This document concerns the leucine-rich repeat-containing N-terminal plant-type domain-containing protein from Brassica and a nanobody (VHH) designed to bind it; residues are numbered sequentially along each chain as shown.

Target sequence: MSYNDFERGVPPEISNCSNLEYLFIIKYNLIGNIPSSLGMLKKVRRINPSDNLLSGNIPDELGNCNSLETFTSGQNQLQGKIPPALGKLKKIQWLELFVNKLSSEILISVWQIQSLTLIIVYNNTLTGEQPVEVTELKHLERLMMFDNRFHGEIPMGLGVNRSLVAVDLIVNSFTGEIRLNLSHGQS

Starting nanobody sequence: QVQLQESGGGLVQAGGSLRLSCAASGNIFEINIMGWYRQAPGKERELVASINLAGRTKYADSVKGRFTISRDNAKNTVYLQMNSLKPEDTAVYYCAASRFASFDLVLSSSSFWDYWGQGTQVTVSS

Here is the predicted structure of the unmutated complex.
């Protein structure tokens, strides 16, 4: 069966698999949007459609995936904002959206997701400032935001977050001097 | 938890070939990037090759053109085909796996790798 039999997109009918826990559809040359019907998947824990040609906006309805622990959609052509509806995800730990065409600010509801351990969004066109609430993400281990359009000052309290092991903010429009260790046990 | 089991090591003459396998078991949905490290006696462990779920690969310069990493996602197994082996390839080879999807960060930190195998000896005689 050729990949053309999918109409080269993520089939919306995947939502009929109501017991689905893992949706991994990596490197299938998929085009088109992430379907909003994925929001019907109440048991899905991990979604990873990375390394495709997916475009359009991340649907708000992903905020309805109540069991979601990781959302990884790197190496696509996704555009628009990271939906603030993702703030409804109480179990999400990983938000990995690197190498896309995402834009606009990361809105406060996303920065307030207390369960996050990884925010990996480098190589997009994201903008805006980092609110003080980012310093209150007590489980955050990695914050990779390089190669974007972020600006403003970095909140002073970020340097005291003891869970952080890696922060990378290079190639943005932040004000003030920015010198952070890229690694591995230094925060 | 994820467990990694290597196999396929052994003794081979220079110019020969070996194929290493690493099977992952347990909570395999925590695995994204897999790789091979090697450690010769008295030397630091070095990354030899890595591969992500999409099949993108990276190699150390010392093995390019001789080694091929591949992955069977249905079997949760990664392979290292080692051709044109040299005595300096003698080492313990370790399989490693990472939960992280960001392939561009593979070499940025030793803490990138969440799981390690026990290692398998490769000995290349002259």
């Amino acid at each position: 069966m050729s990949y053309n039999d999918f109409e080269r997109g993520v089939p919306p009918e995947i939502s009929n698999c109501s017991n689905l826990e893992y949706l991994f559809i990596i490197k299938y040359n998929l085009i088109g949007n992430i379907p909003s019907s994925l929001g019907m998947l109440k048991k899905v824990r991990r979604i990873n459609p990375s390394d495709n040609l997916l475009s359009g906006n991340i649907p708000d309805e992903l905020g309805n995936c109540n069991s979601l622990e990781t959302f990884t959609s790197g190496q696509n052509q996704l555009q628009g904002k990271i939906p603030p509806a993702l703030g409804k995800l109480k179990k999400i730990q990983w938000l990995e959206l690197f190498v896309n065409k995402l834009s606009s600010e990361i809105l406060i509801s996303v920065w307030q997701i207390q369960s996050l351990t990884l925010i990996i969004v480098y190589n997009n066109t994201l903008t805006g400032e980092q609110p003080v609430e980012v310093t209150e993400l007590k489980h955050l281990e990695r914050l990779m935001m390089f190669d974007n359009r972020f600006h403003g000052e970095i909140p002073m309290g970020l340097g005291v977050n003891r869970s952080l092991v890696a922060v990378d903010l290079i190639v943005n429009s932040f004000t003030g001097e920015i010198r952070l260790n890229l690694s591995h046990g230094q925060s | 938890q994820v467990q990694l089991q290597e196999s396929g090591g052994g003794l081979v003459q220079a110019g020969g070939s070996l194929r290493l396998s690493c099977a992952a078991s347990g909570n395999i949905f925590e695995i994204n990037i897999m790789g091979w490290y090697r450690q010769a006696p008295g030397k630091e462990r070095e990354l030899v090759a890595s591969i992500n779920l999409a099949g993108r690969t990276k190699y150390a310069d010392s093995v390019k053109g001789r080694f091929t990493i591949s992955r069977d996602n249905a079997k949760n197994t990664v392979y290292l085909q080692m051709n044109s082996l040299k005595p300096e390839d003698t080492a313990v080879y370790y399989c490693a796996a990472s939960r992280f999807a960001s392939f561009d960060l593979v070499l940025s930190s030793s803490s990138f790798w969440d799981y390690w195998g026990q290692g398998t000896q490769v000995t290349v005689s002259s």

All structures and binding outcomes described here were computed by a structure prediction model, and none was measured in a laboratory.

The first step took the starting nanobody as the reference and made the substitution R99T in CDR3. Arg99 lay against the target's Trp94 and formed a salt bridge with the target's Glu141. The change is predicted to weaken binding, so the reference stayed as it was. The model gave no reliable placement for Thr99, leaving no new contacts to compare. A likely reason is that threonine, short and uncharged, cannot replace arginine's charge pairing or its reach.

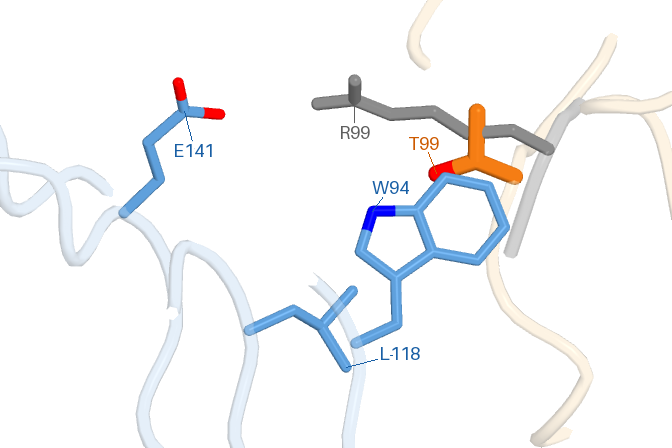
Close-up of R99T, with the old side chain in gray, the new one in orange, and target residues Trp94, Leu118 and Glu141 in blue. These views use one predicted model apiece and draw its polar contacts as dashes; the text goes by what most predictions agree on, which may be fewer bonds.

Next came F29D in CDR1. In the reference, Phe29 rested on two aromatic target residues, Tyr22 and Phe24. The calculation disfavored the aspartate, and Phe29 was kept. Asp29 could not be positioned with confidence. The probable problem is polarity: a charged carboxylate is a poor substitute for a hydrophobic ring beside two aromatic residues.

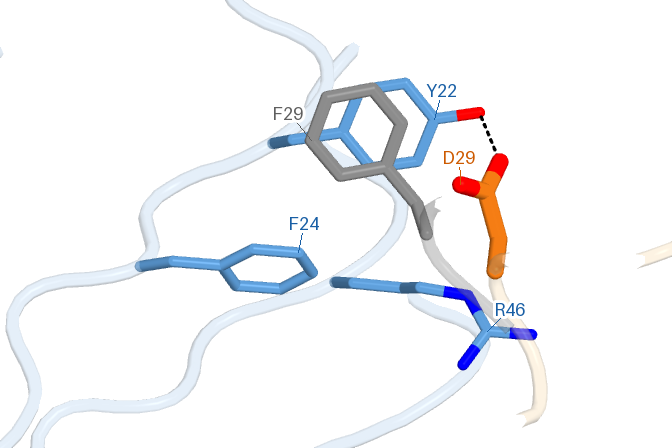
Close-up of F29D beside target residues Tyr22, Phe24 and Arg46.

The following step, N32Q, also fell in CDR1. Asn32 made only slight contact with the target's Asn48. Predicted binding was essentially unchanged, and the reference was retained. The longer Gln32 gained a hydrogen bond to the target's Glu96, and the binder's Phe100 now also touched Ile120. On the other side of the ledger, the binder's Arg99 sat close to the target's Arg142, and that proximity of like charges may have offset the gains.

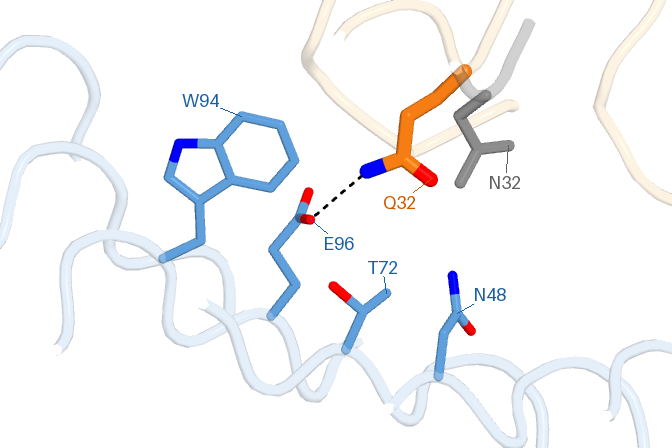
Close-up of N32Q with target residues Asn48, Thr72, Trp94 and Glu96.

Position 29 was then revisited with F29L, replacing the same phenylalanine that covered Tyr22 and Phe24. This substitution is predicted to weaken binding and was not carried forward. Leu29 had no dependable modelled position. Leucine is itself hydrophobic, so loss of greasy character does not account for the result, and the contacts offer no clear explanation.

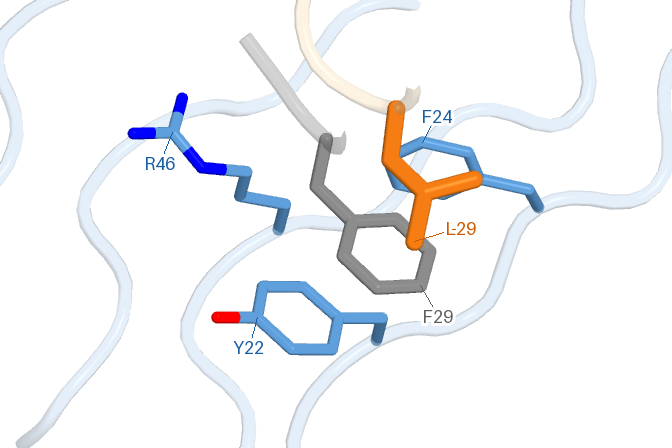
Close-up of F29L with target residues Tyr22, Phe24 and Arg46.

A third substitution at this site, F29I, again replaced the ring resting on Tyr22 and Phe24. Here the calculation favored the change, and the design carrying Ile29 became the new reference. Ile29 kept contact with both aromatic residues. Elsewhere, the binder's Ser102 gained contact with Ile120 but lost its hydrogen bond to Tyr122. Isoleucine preserves a hydrophobic contact that aspartate could not, but the contacts do not show why it should outdo phenylalanine or leucine.

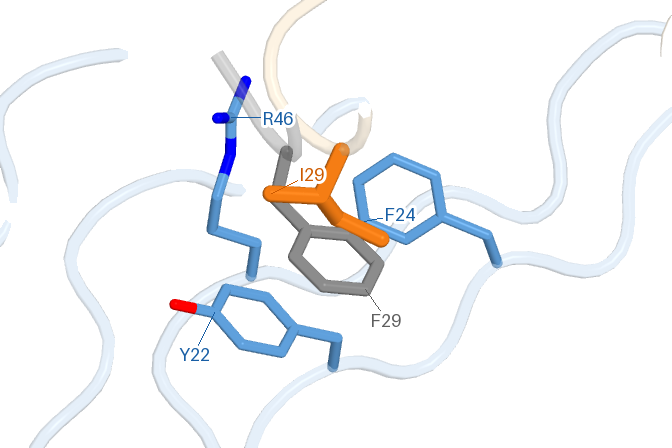
Close-up of F29I with target residues Tyr22, Phe24 and Arg46.

With Ile29 in place, N32S shortened the CDR1 residue that grazed the target's Asn48. Predicted binding fell sharply, and Asn32 was kept. The model did not settle on a trustworthy placement for Ser32. So large a loss is surprising for a residue with so little direct contact. Serine is smaller than either asparagine or glutamine, which may matter here, but the contacts do not explain the size of the effect.

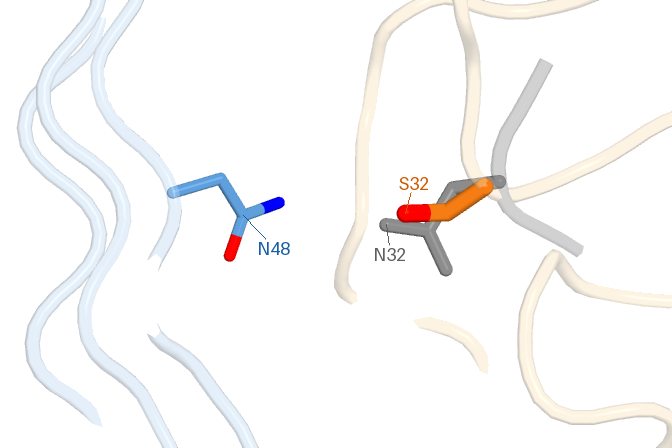
Close-up of N32S with target residue Asn48.

The next step moved to CDR3 with L105G. Leu105 was in contact with four target residues: Ile120, Tyr122, Met144 and Phe146. Its removal was strongly disfavored by the calculation, and the reference did not change. Gly105 came without a confident arrangement at the interface. Glycine has no side chain with which to cover this largely hydrophobic patch, which is the likely cause.

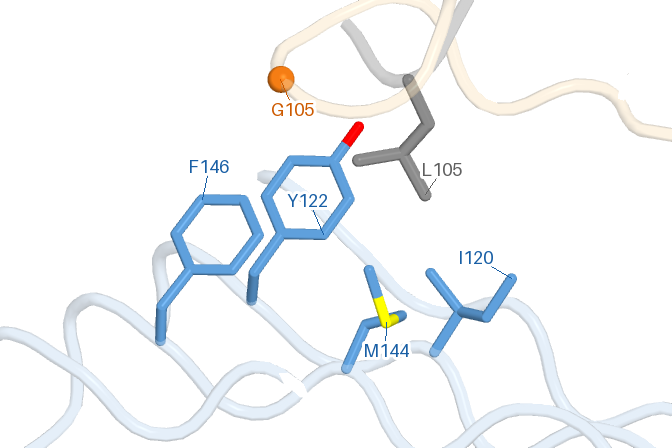
Close-up of L105G, with the variant laid onto the earlier design's pose, and target residues Ile120, Tyr122, Met144 and Phe146.

F112W exchanged one aromatic residue for a larger one near the end of CDR3. Phe112 had only marginal contact with the target's Arg142. The substitution is predicted to strengthen binding greatly, and Trp112 joined Ile29 in the reference. The tryptophan lay against Ile120, Arg142 and Met144, and Ser102 regained its hydrogen bond to Tyr122. There were losses too: Ala54 gave up a backbone hydrogen bond to Lys27 and its contact with Asp51, while Ser102 no longer touched Ile120. The larger aromatic surface of tryptophan probably outweighed them.

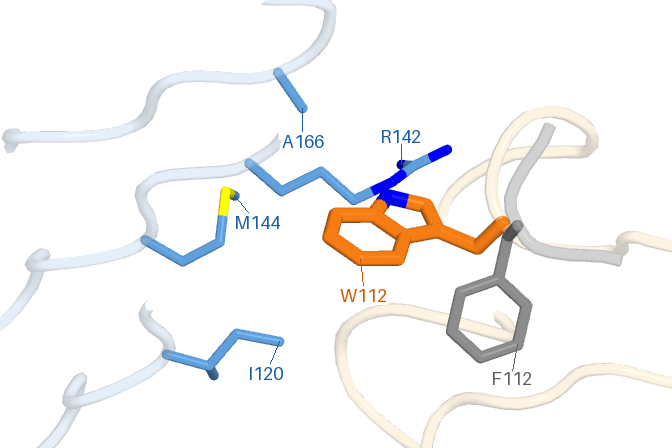
Close-up of F112W with target residues Ile120, Arg142, Met144 and Ala166.

S102L tested a hydrophobic side chain at a CDR3 position where Ser102 touched the target's Phe98 and Tyr122 and formed a hydrogen bond to Tyr122. The calculation strongly disfavored it, and Ser102 remained. Leu102 was left without a confident placement. Leucine cannot form the side-chain hydrogen bonds available to serine, and it is bulkier; either difference could contribute.

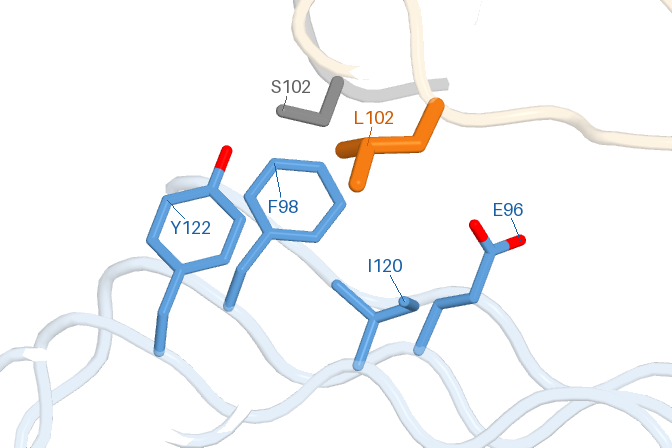
Close-up of S102L with target residues Glu96, Phe98, Ile120 and Tyr122.

At the same position, S102E put a polar but longer and negatively charged residue in place of the serine that met Phe98 and Tyr122. Predicted binding again dropped by a large margin, so the reference was unchanged. No reliable contacts could be assigned to Glu102. Since glutamate can form hydrogen bonds, polarity alone evidently does not suffice; its added size or charge may be at fault.

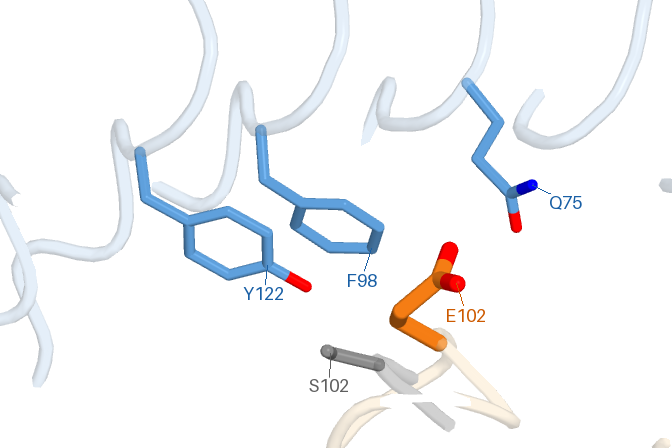
Close-up of S102E with target residues Gln75, Phe98 and Tyr122.

In CDR2, A54G removed the small methyl side chain that Ala54 held against the target's Lys27. The calculation favored this substitution, and Gly54 entered the reference alongside Ile29 and Trp112. Gly54 itself had only faint contact with Ile26 and Lys27, but the binder's Arg56 now lay against Lys27. The smaller residue may leave more room for its neighbor.

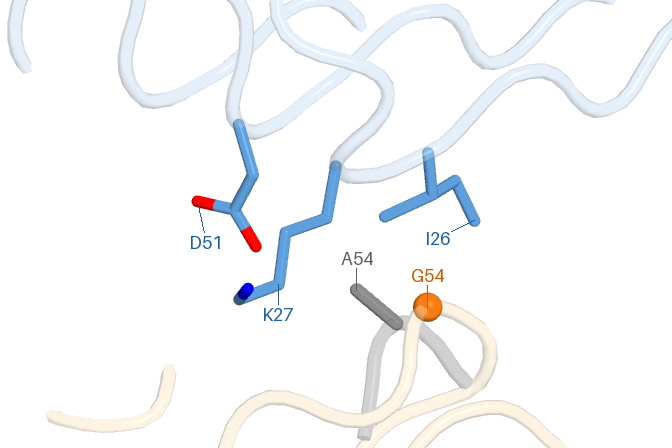
Close-up of A54G with target residues Ile26, Lys27 and Asp51.

S111V replaced a polar CDR3 residue with a hydrophobic one. Ser111 made little more than glancing contact with the target's Arg142. Predicted binding was practically level with the reference, which was retained. Val111 formed a hydrogen bond to Arg142 through its backbone, an interaction that does not depend on valine's side chain. That may help explain why losing the serine hydroxyl cost so little.

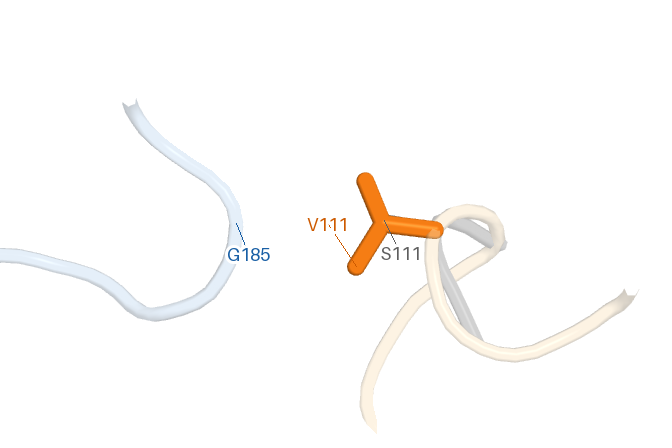
Close-up of S111V with target residue Gly185.

W112I replaced the tryptophan covering Ile120, Arg142 and Met144 with a smaller aliphatic residue. It is predicted to weaken binding severely, and Trp112 stayed. Ile112 only brushed Arg142, and the binder's Leu105 lost its contact with Ile120. Isoleucine is hydrophobic but offers neither the size nor the aromatic surface of tryptophan, a plausible reason for the loss.

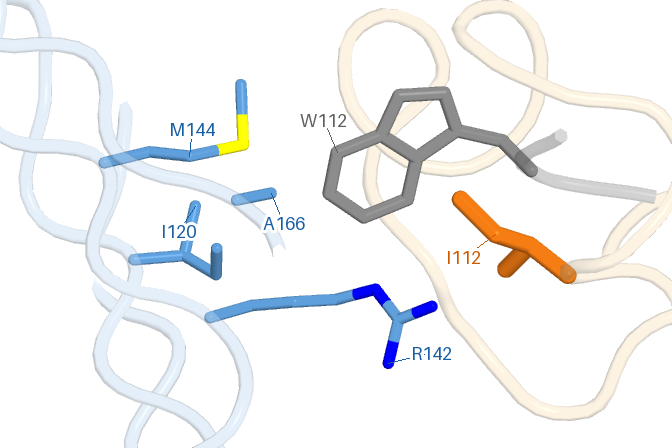
Close-up of W112I with target residues Ile120, Arg142, Met144 and Ala166.

W112F made the more conservative exchange, keeping an aromatic ring where Trp112 met the same three target residues. This too was heavily disfavored by the calculation, and the reference held. Phe112 had only slight contact with Arg142, and the binder's Phe100 lost contact with Trp94. Arg99 regained its salt bridge with Glu141, yet that did not compensate. Aromaticity alone therefore seems insufficient; the larger tryptophan surface appears to matter.

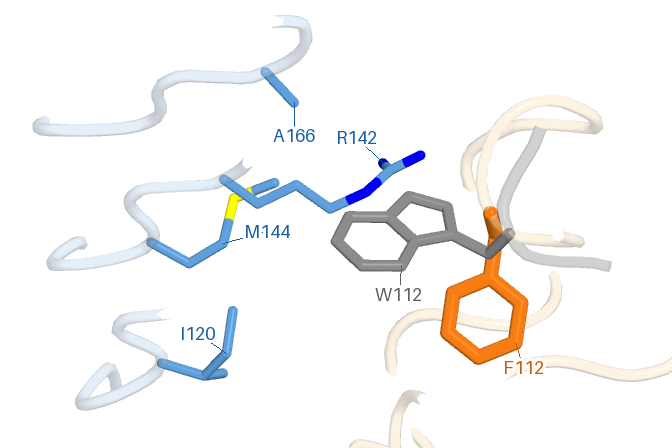
Close-up of W112F with target residues Ile120, Arg142, Met144 and Ala166.

R56P addressed the CDR2 arginine that lay on the target's Lys27 and formed a salt bridge with Asp51. The proline is predicted to weaken binding, and Arg56 was kept. Pro56 still touched Lys27, but the salt bridge was gone, as was a hydrogen bond from the binder's Asn52 to Asp51. Proline carries no charge to pair with the aspartate, which probably accounts for at least part of the loss.

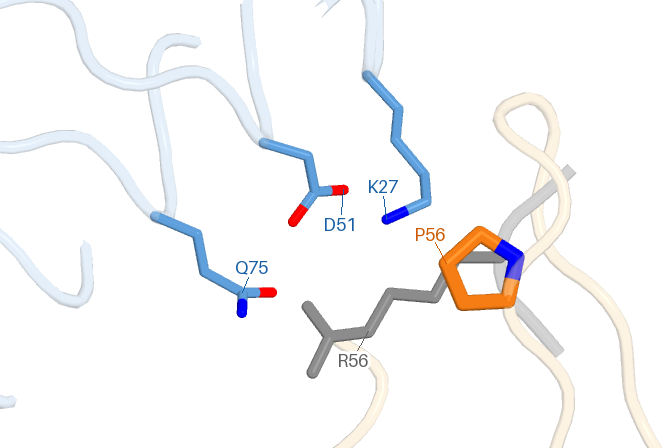
Close-up of R56P with target residues Lys27, Asp51 and Gln75.

S110E placed a negative charge in CDR3 at a position where Ser110 had no lasting contact with the target. Predicted binding was much the same, and the reference kept its serine. Glu110 found no stable partner either, consistent with a side chain that lies away from the interface.

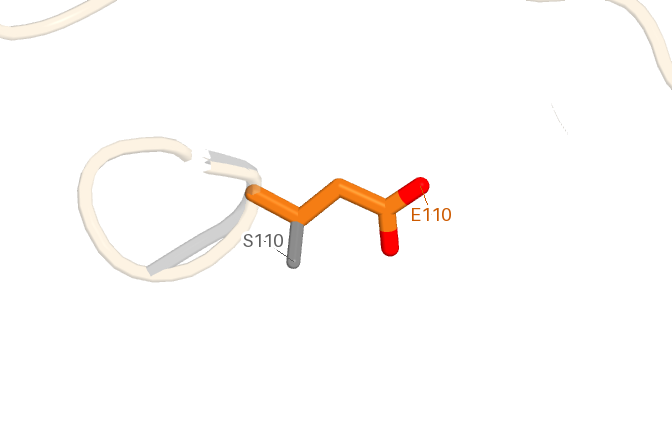
Close-up of S110E, where no target residue is close enough to be drawn.

The best design overall carries F29I, F112W and A54G, and is predicted to bind far more strongly than the starting nanobody.

Final nanobody sequence: QVQLQESGGGLVQAGGSLRLSCAASGNIIEINIMGWYRQAPGKERELVASINLGGRTKYADSVKGRFTISRDNAKNTVYLQMNSLKPEDTAVYYCAASRFASFDLVLSSSSWWDYWGQGTQVTVSS

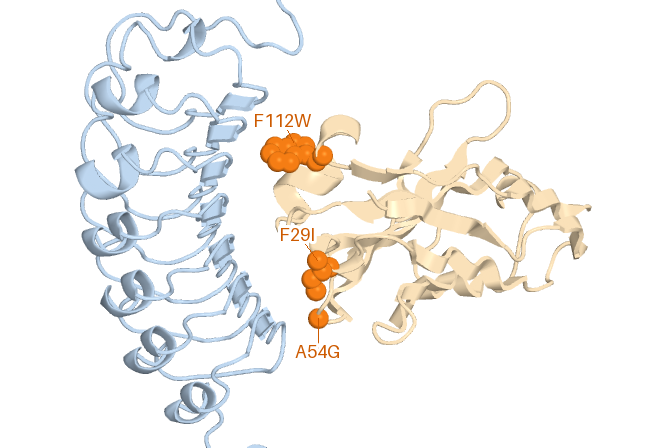
The whole final complex, with the target in pale blue, the binder in pale orange, and the side chains that differ from the start shown as orange spheres.

The predictions favor a binder that matches a largely hydrophobic and aromatic surface while meeting its polar groups at a few points. Position 112 calls for tryptophan, which reaches Ile120, Arg142 and Met144; phenylalanine and isoleucine both fell far short. Leu105 covers the neighboring patch, and glycine there should be avoided. At position 29, isoleucine is preferred against Tyr22 and Phe24, aspartate is disfavored, and leucine's failure warns that hydrophobicity is not the whole story.

Position 102 favors small, polar serine beside Phe98 and Tyr122, over either leucine or glutamate. In CDR2, glycine at 54 and arginine at 56 suit the area around Lys27 and Asp51, where a positive charge on the binder can pair with the aspartate. Arg99 is preferred to threonine, though its contact with Trp94 may matter more than the salt bridge with Glu141, which the best design lacks. Position 32 accepts asparagine or glutamine but not serine, for reasons that remain unclear. Positions 110 and 111 tolerated the single change tried at each, so they look like poor places to seek large gains. Phe100, Ala101 and Asp104 also touch the target in the final model, but no substitution tested them, and their importance remains open.